# Design review: a nanobody against an ArsR family regulator

The target is an ArsR family transcriptional regulator from Bacillota.

Target sequence: MDPEERELVRVYRALGDQTRLAMVRLLARREEMGCGELAEALDLTRPTLSYHTRILEESRLIDVRKEGAYRFYRLRRADVGRWAPAVLGTLKGDIES

Starting nanobody, numbered sequentially along the chain: QVQLVESGGGSVQAGGSLRLSCAASGNIFIIYALGWFRQGPGKEREGVASIKVLTGRTYYTDSVKGRFTISQDNAKNTIYLQMNSLKPEDTAMYFCAGTDDIHPRFLDPSSFDYWGRGTQVTVSS

Co-folded model of the target and the binder:
């Protein structure tokens, strides 16, 4: 399997979950979201949020910035646009960012 | 642009039921919450019920709890308001509204930017 096909499989596995797809769609419309913001928007507990964001980070679909006890999430737009453009194709963020 | 079209309004006797529909079209993927608002004669527009599109979590004003139910059909991009045990004070123009703000006050009209034209509900004694 060539490296690009390996990346595609990793991305599909990460986005093959309703919660993680929703996270990516929210982050596509924002430059950055804090842990509390993202958890509230999706009605998630902190452990559940951490579980899903770790999967997205390990799949290189988001970046995590730590500031003391606070975490902030940002979509890696180039990577999402390369491997899963359908997630971004109808989002207003493609036009505005 | 987002277009919201309400239907299902009409006249009914007190104690009756109606179901309102709101079909969303256009750039609907930007919508974080959809809701129902109403305005009686000479009154300010007020929130009735709303729903977070991504999670299905619902919010209701106190006067309709237990009588009204908001729901969504994701396959049809449509929300509904099932109104049971209707009272004359429920008489109003009912509006469908949406917001792309992820921090809205869910029953406050000022948090919503996309509006339908409304559908009239009249409840007679």
């Amino acid at each position: 399997m060539d490296p690009e096909e390996r990346e595609l499989v990793r991305v599909y596995r990460a986005l093959g979950d309703q919660t993680r797809l929703a996270m990516v769609r929210l982050l596509a419309r924002r430059e950055e979201m804090g842990c509390g913001e993202l958890a509230e928007a999706l009605d998630l507990t902190r452990p559940t949020l951490s579980y899903h964001t770790r999967i997205l980070e390990e799949s290189r679909l988001i970046d995590v910035r730590k500031e003391g006890a606070y975490r902030f999430y940002r979509l890696r737009r180039a990577d999402v646009g390369r491997w899963a453009p359908a997630v971004l194709g109808t989002l207003k963020g493609d036009i505005e960012s | 642009q987002v277009q919201l079209v309400e239907s299902g309004g009409g006249s009914v006797q007190a104690g009756g039921s109606l179901r309102l529909s709101c079909a969303a079209s256009g750039n609907i993927f930007i919508i974080y919450a959809l809701g129902w608002f109403r305005q009686g004669p000479g009154k300010e527009r007020e929130g009735v019920a709303s729903i977070k599109v991504l999670t299905g979590r619902t919010y209701y004003t106190d006067s309709v709890k237990g009588r009204f139910t908001i729901s969504q059909d994701n396959a049809k991009n449509t929300i509904y308001l099932q109104m049971n045990s209707l009272k004359p004070e429920d008489t109003a123009m009912y509006f469908c509204a949406g917001t792309d703000d992820i921090h809205p006050r869910f029953l406050d009209p000022s948090s919503f930017d996309y509006w339908g034209r409304g559908t009239q509900v009249t409840v007679s004694s």

All structures and outcomes here are computed predictions, and none has been measured in an experiment.

## 1. Leu54Ile + Thr55Ser

Leu54Ile + Thr55Ser is predicted to destabilize the complex severely. In the starting CDR2, Leu54 rests against target Leu26 and Leu42, while Thr55 touches target Leu42 and hydrogen-bonds to Asp43. The variant cannot be placed reliably, so its contacts cannot explain why such conservative substitutions cost so much. The starting design remains the current lead.

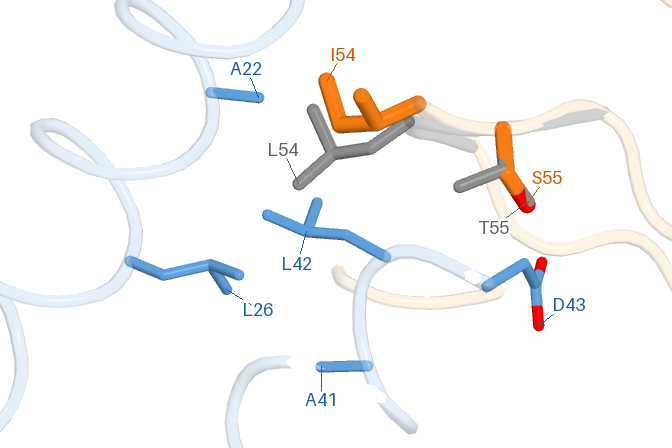
Leu54Ile + Thr55Ser is overlaid on the earlier pose, with old side chains gray, new ones orange, and target residues including Leu26, Leu42 and Asp43 blue. In every panel, a dashed line is a polar contact in that particular model; the description keeps to bonds found in a majority of the models.

## 2. Phe29Tyr + Ile30Met + His103Glu + Tyr114Arg

With Phe29Tyr + Ile30Met + His103Glu + Tyr114Arg, the nanobody is far less likely to bind, by the model. The current lead's Phe29 meets target Thr90, its Ile30 meets Arg29, and its His103 hydrogen-bonds to Glu37. No dependable binding mode emerges for the variant. Repulsion between the new glutamate and target Glu37 is one possible cause.

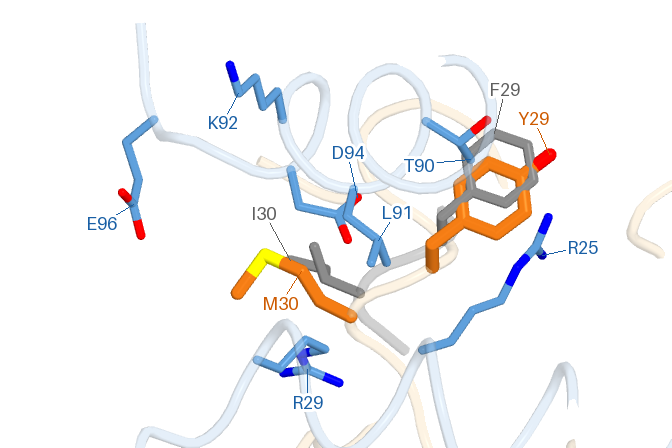
Phe29Tyr + Ile30Met is shown with target Arg25, Arg29 and Thr90.

## 3. Phe29Trp + Leu54Ile

Phe29Trp + Leu54Ile is computed to be roughly neutral and is not kept. Binder Trp29 preserves the contact with target Thr90 and adds a hydrogen bond to its backbone. Binder Ile54 holds target Leu26 but loses Leu42. The gain and loss may cancel, or both may be minor.

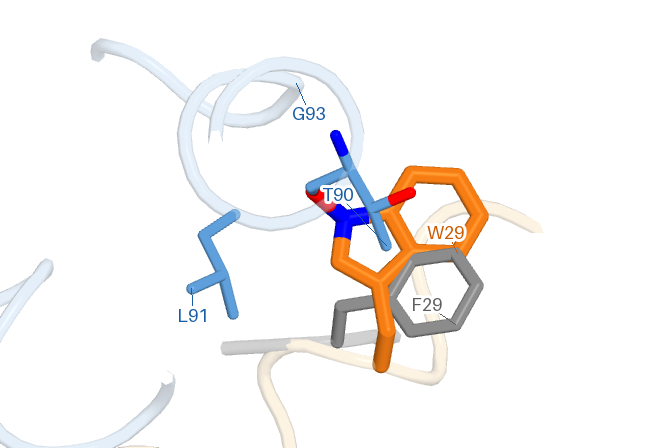
Phe29Trp appears with target Thr90, Leu91 and Gly93.

## 4. Ile31Phe + Tyr32Phe

Ile31Phe + Tyr32Phe, in CDR1, is predicted to stabilize the complex and becomes the current lead. Binder Phe32 still lies against target Ala41, although tyrosine's hydrogen bond to that backbone is gone. Binder position 31 has no persistent contact before or after, while Leu54 gains one with target Arg25. A wholly nonpolar ring may suit the Ala41 surface, but Phe31 could also act indirectly on the loop.

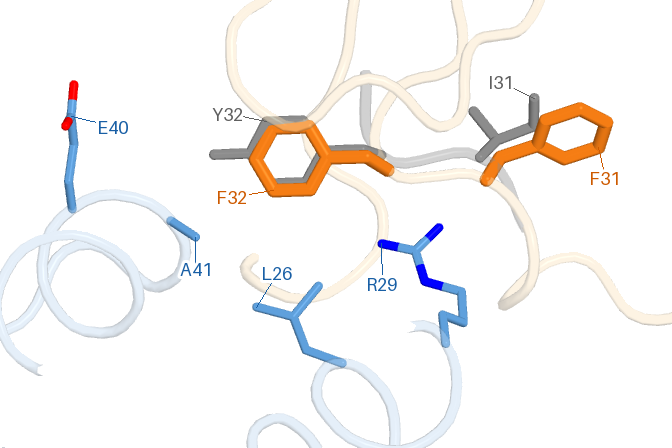
Ile31Phe + Tyr32Phe is drawn with target Leu26, Arg29, Glu40 and Ala41.

## 5. Asn27Asp + Asp100Glu

Asn27Asp + Asp100Glu leaves predicted stability about the same, and the current lead stands. Binder residue 27 goes from grazing target Gly89 to resting on Thr90. In CDR3, Asp100 only brushes target Arg29, and the longer Glu100 finds no lasting partner, so the extra reach appears to add nothing.

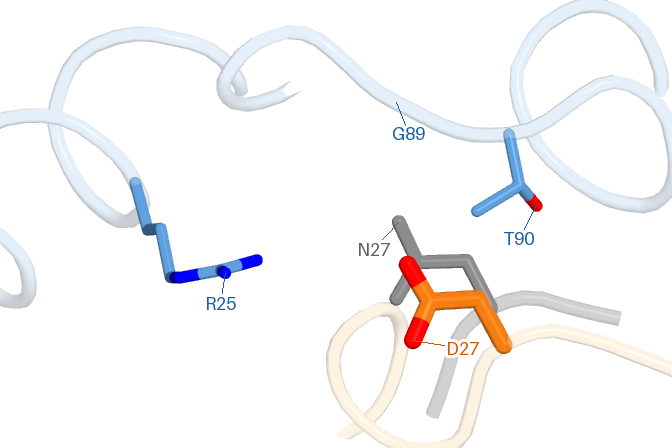
Asn27Asp is shown with target Arg25, Gly89 and Thr90.

## 6. Lys52Phe + Leu54Thr

Lys52Phe + Leu54Thr is computed to be highly unfavorable. Binder Lys52 forms a salt bridge with target Asp43 and hydrogen-bonds to the backbone of Glu40 and Ala41, near a helix end. Binder Leu54 covers target Ala22, Arg25, Leu26 and Leu42. Phenylalanine cannot supply lysine's polar interactions, and threonine offers less nonpolar surface than leucine. Either could explain why the variant has no well-defined placement.

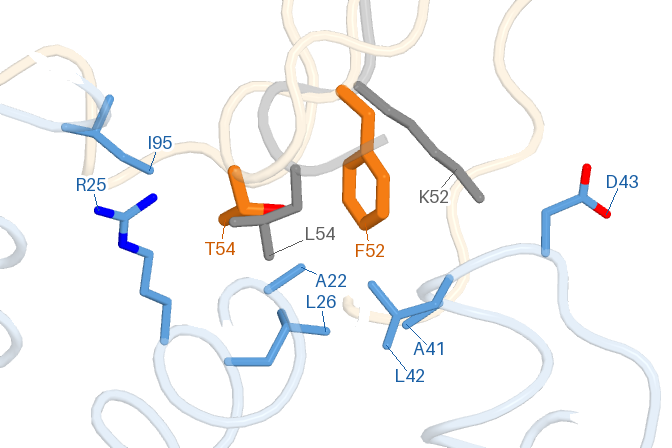
Lys52Phe + Leu54Thr appears with target Leu26, Ala41, Leu42 and Asp43.

## 7. Phe29Trp + Leu34Met + Thr99Val + Tyr114Ser

Phe29Trp + Leu34Met + Thr99Val + Tyr114Ser makes binding more likely, by the model, and all four carry forward. Where binder Phe29 touches target Arg25, Trp29 reaches both Arg25 and Leu91. The other substituted positions make no sustained contact, but binder Asp100 gains a salt bridge with target Arg30. The broader ring may help, though it brings no net gain in trial 3, and indirect effects on the loops are also plausible.

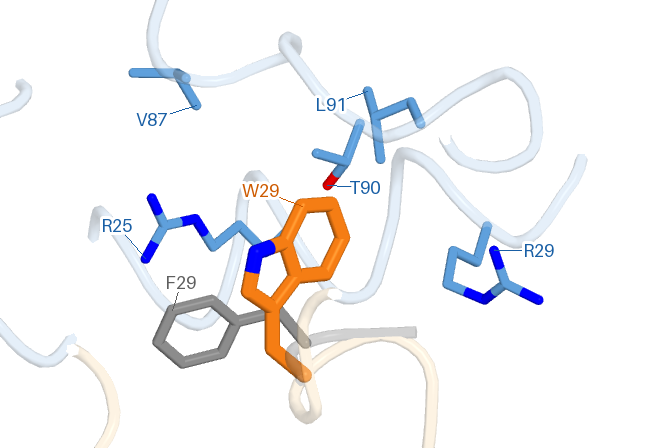
Phe29Trp is drawn with target Arg25, Arg29, Thr90 and Leu91.

## 8. Phe32Met + Thr55Pro + Arg57Tyr + Asp100Thr

Phe32Met + Thr55Pro + Arg57Tyr + Asp100Thr is predicted to destabilize the complex greatly. It removes the charges that pair binder Arg57 with target Asp43, and binder Asp100 with target Arg29 and Arg30. The binder also loses its Thr55 hydroxyl beside target Asp43 and its Phe32 ring on target Ala41. No reliable pose results. The lost charge pairs are likely contributors, but no substitution is isolated.

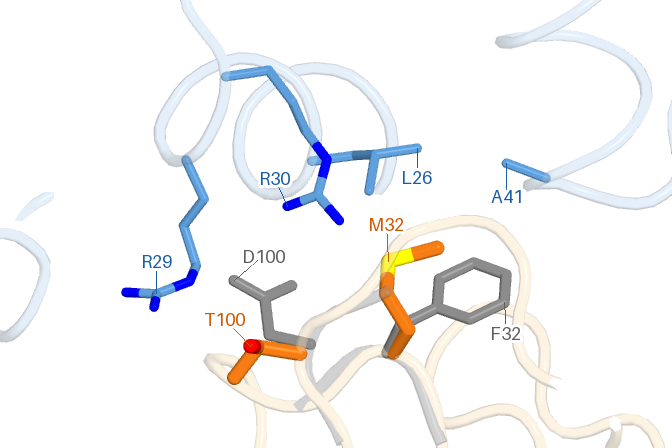
Phe32Met + Asp100Thr is overlaid on the earlier pose with target Leu26, Arg29, Arg30 and Ala41.

## 9. Thr55Ser + His103Pro

Thr55Ser + His103Pro is computed to be favorable and becomes the current lead. Binder Ser55 keeps the hydrogen bond to target Asp43 and packs there instead of on Leu42. Binder Pro103 gives up histidine's faint contacts with target Glu37 and Glu40.

The nanobody also shifts: its Phe32 gains target Leu26, its Leu54 trades Leu26 for Gln18, its Asp100 reaches Lys92, and its Ile30 leaves Arg29. Proline may encourage this arrangement by restricting CDR3. Since Thr55Ser also appears in trial 1, its value may depend on the surrounding sequence.

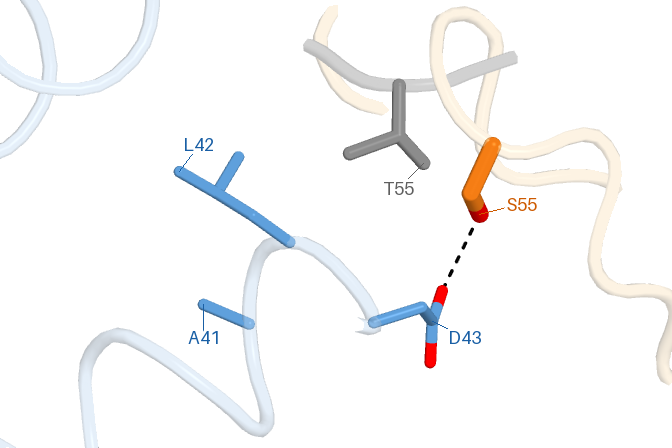
Thr55Ser is shown with target Ala41, Leu42 and Asp43.

## 10. Trp29Phe + Met34Leu + Ser55Thr + Ser114Tyr

Trp29Phe + Met34Leu + Ser55Thr + Ser114Tyr restores four starting residues and is less likely to bind, by the model. Binder Trp29 lies against target Gln18 and Leu21, whereas Phe29 only skims Gln18. Binder Tyr114 loses serine's hydrogen bond to target Lys92. These losses may outweigh the binder's gains, a Thr55 contact with target Leu42 and an Asp100 backbone hydrogen bond with target Arg29.

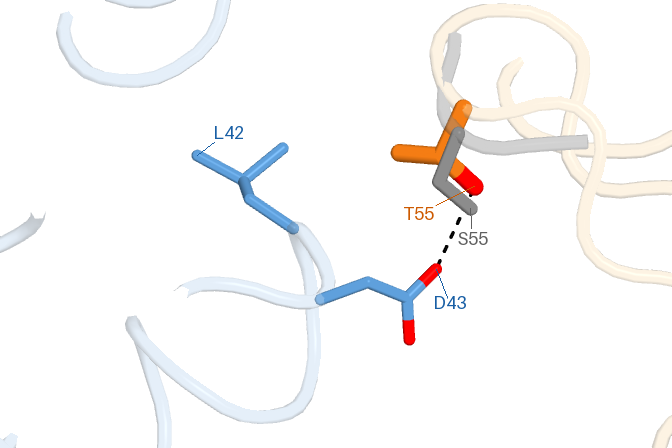
Ser55Thr appears with target Leu42 and Asp43.

## 11. Asp101Gln + Ser114Glu

For Asp101Gln + Ser114Glu, the prediction is a strongly destabilized complex. Binder Asp101 rests against target Arg29 and forms a salt bridge with Arg30, which neutral glutamine cannot reproduce. Glutamate at binder position 114 could in principle pair with target Lys92, but may not fit where serine does. The variant's placement is too uncertain to separate these explanations.

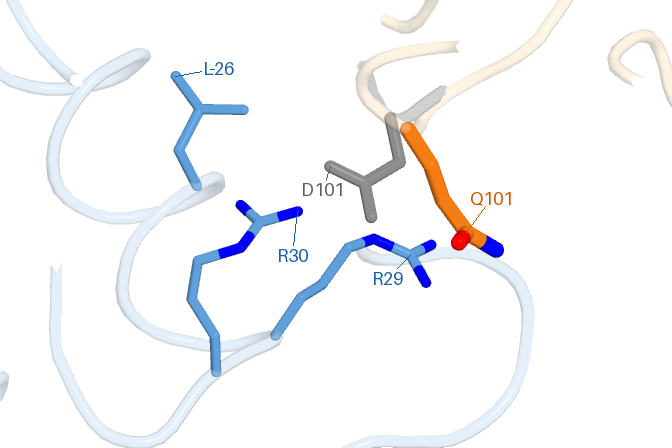
Asp101Gln is overlaid on the earlier pose with target Leu26, Arg29 and Arg30.

## 12. Phe31Tyr + Leu54Arg

Phe31Tyr + Leu54Arg is computed to be very unfavorable. Binder Phe31 has no regular target partner, while Leu54 sits against target Gln18. The variant settles into no convincing pose. A long, charged arginine may be hard to accommodate against this helix, although an effect of the tyrosine cannot be excluded.

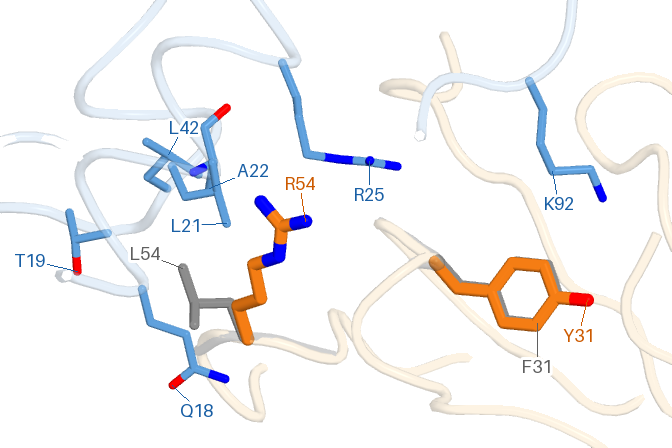
Phe31Tyr + Leu54Arg is overlaid on the earlier pose with target Gln18, Ala22, Arg25 and Leu42.

## 13. Ile28Leu + Leu54Ile

With Ile28Leu + Leu54Ile, the nanobody is about as likely to bind as the current lead, by the model, and neither substitution is kept. Binder residue 28 makes no lasting contact in either form. Binder Ile54 retains target Gln18 and adds Ala22, suggesting room for either isomer.

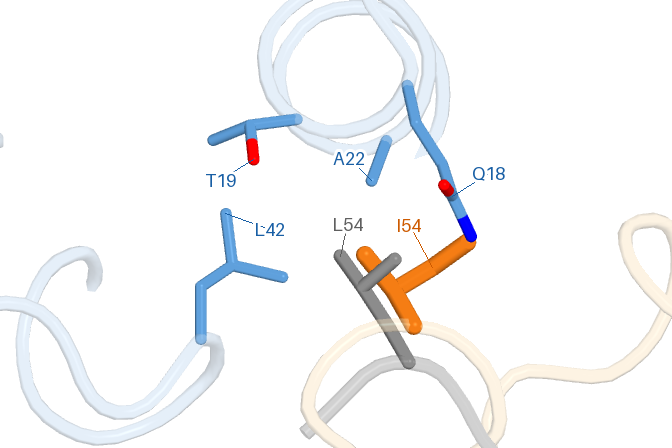
Leu54Ile is drawn with target Gln18, Thr19, Ala22 and Leu42.

## 14. Leu54Ile + Thr58Gln

Leu54Ile + Thr58Gln has little predicted effect on stability, so the current lead stays. Here binder Ile54 loses target Gln18 and only grazes Ala22, and binder position 58 engages nothing consistently. Together with trial 13, this suggests that the exact contacts of Ile54 matter little in this pose.

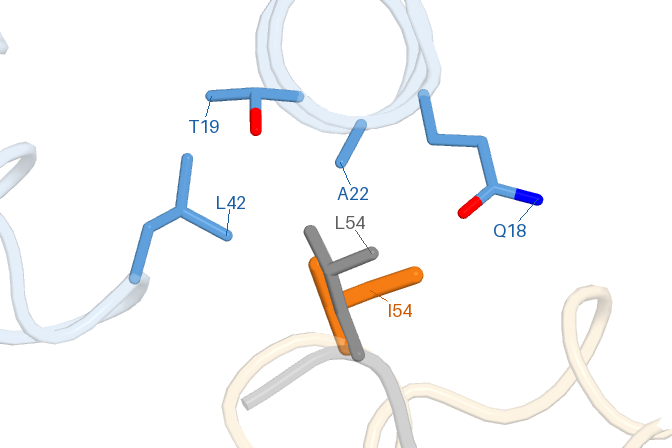
Leu54Ile is shown with target Gln18, Thr19, Ala22 and Leu42.

## 15. Trp29Tyr + Ser55Ala

Trp29Tyr + Ser55Ala is computed to be about neutral and is not adopted. Binder Tyr29 keeps target Gln18 but loses Leu21, and Ala55 touches target Asp43 without a hydrogen bond. Binder Asp100 also stops packing against target Lys92. The serine hydroxyl seems dispensable, perhaps because binder Lys52 and Arg57 already engage Asp43.

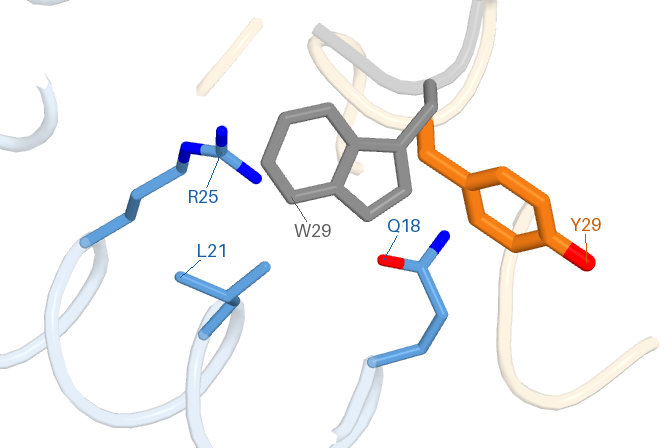
Trp29Tyr appears with target Gln18, Leu21 and Arg25.

## 16. Ser55Thr + Ile102Leu

Ser55Thr + Ile102Leu makes binding much less likely, by the model. Binder Ile102 spans target Leu26 and Ala41, but Leu102 touches only Ala41. As in trial 10, binder Thr55 keeps target Asp43 and adds Leu42, and binder Asp100 gains a backbone hydrogen bond with target Arg29. Lost packing on Leu26 is a plausible cause, though Ser55Thr occurs in both setbacks and may contribute.

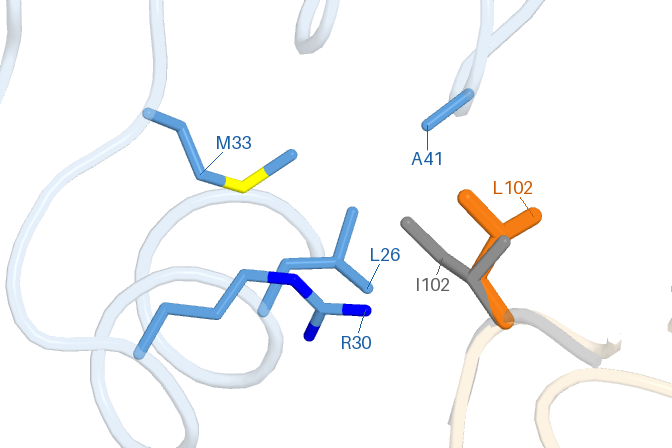
Ile102Leu is drawn with target Leu26, Arg30, Met33 and Ala41.

## The final design and what the target wants

The best design comes from trial 9 and is far more likely to bind than the start, by the model. It carries Phe29Trp + Ile31Phe + Tyr32Phe + Leu34Met + Thr55Ser + Thr99Val + His103Pro + Tyr114Ser, and its interface is predicted with confidence.

Final sequence: QVQLVESGGGSVQAGGSLRLSCAASGNIWIFFAMGWFRQGPGKEREGVASIKVLSGRTYYTDSVKGRFTISQDNAKNTIYLQMNSLKPEDTAMYFCAGVDDIPPRFLDPSSFDSWGRGTQVTVSS

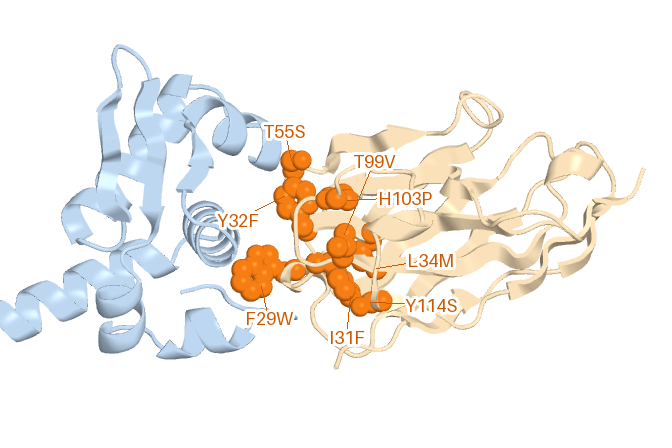
The final complex shows the target in pale blue and the binder in pale orange, with side chains that differ from the start as orange spheres.

The predictions favor complementary charges around a nonpolar patch. Positive binder residues Lys52 and Arg57 pair with target Asp43, while acidic Asp100 and Asp101 pair with target Arg29 and Arg30. Binder Phe32 and Ile102 cover target Leu26 and Ala41.

Elsewhere on the binder, they favor tryptophan or tyrosine at 29 and leucine or isoleucine at 54, both facing the target's Gln18 helix. Small serine or alanine suits position 55, and Ser114 offers a hydrogen bond to target Lys92. Binder Phe31, Met34, Val99 and Pro103 arrive in favorable combinations, but their individual value is unknown.

The predictions argue against removing the binder's paired charges, placing arginine or threonine at 54, or combining Leu102 with Thr55. Each warning rests on substitutions made together, so the cost of any single one remains an inference.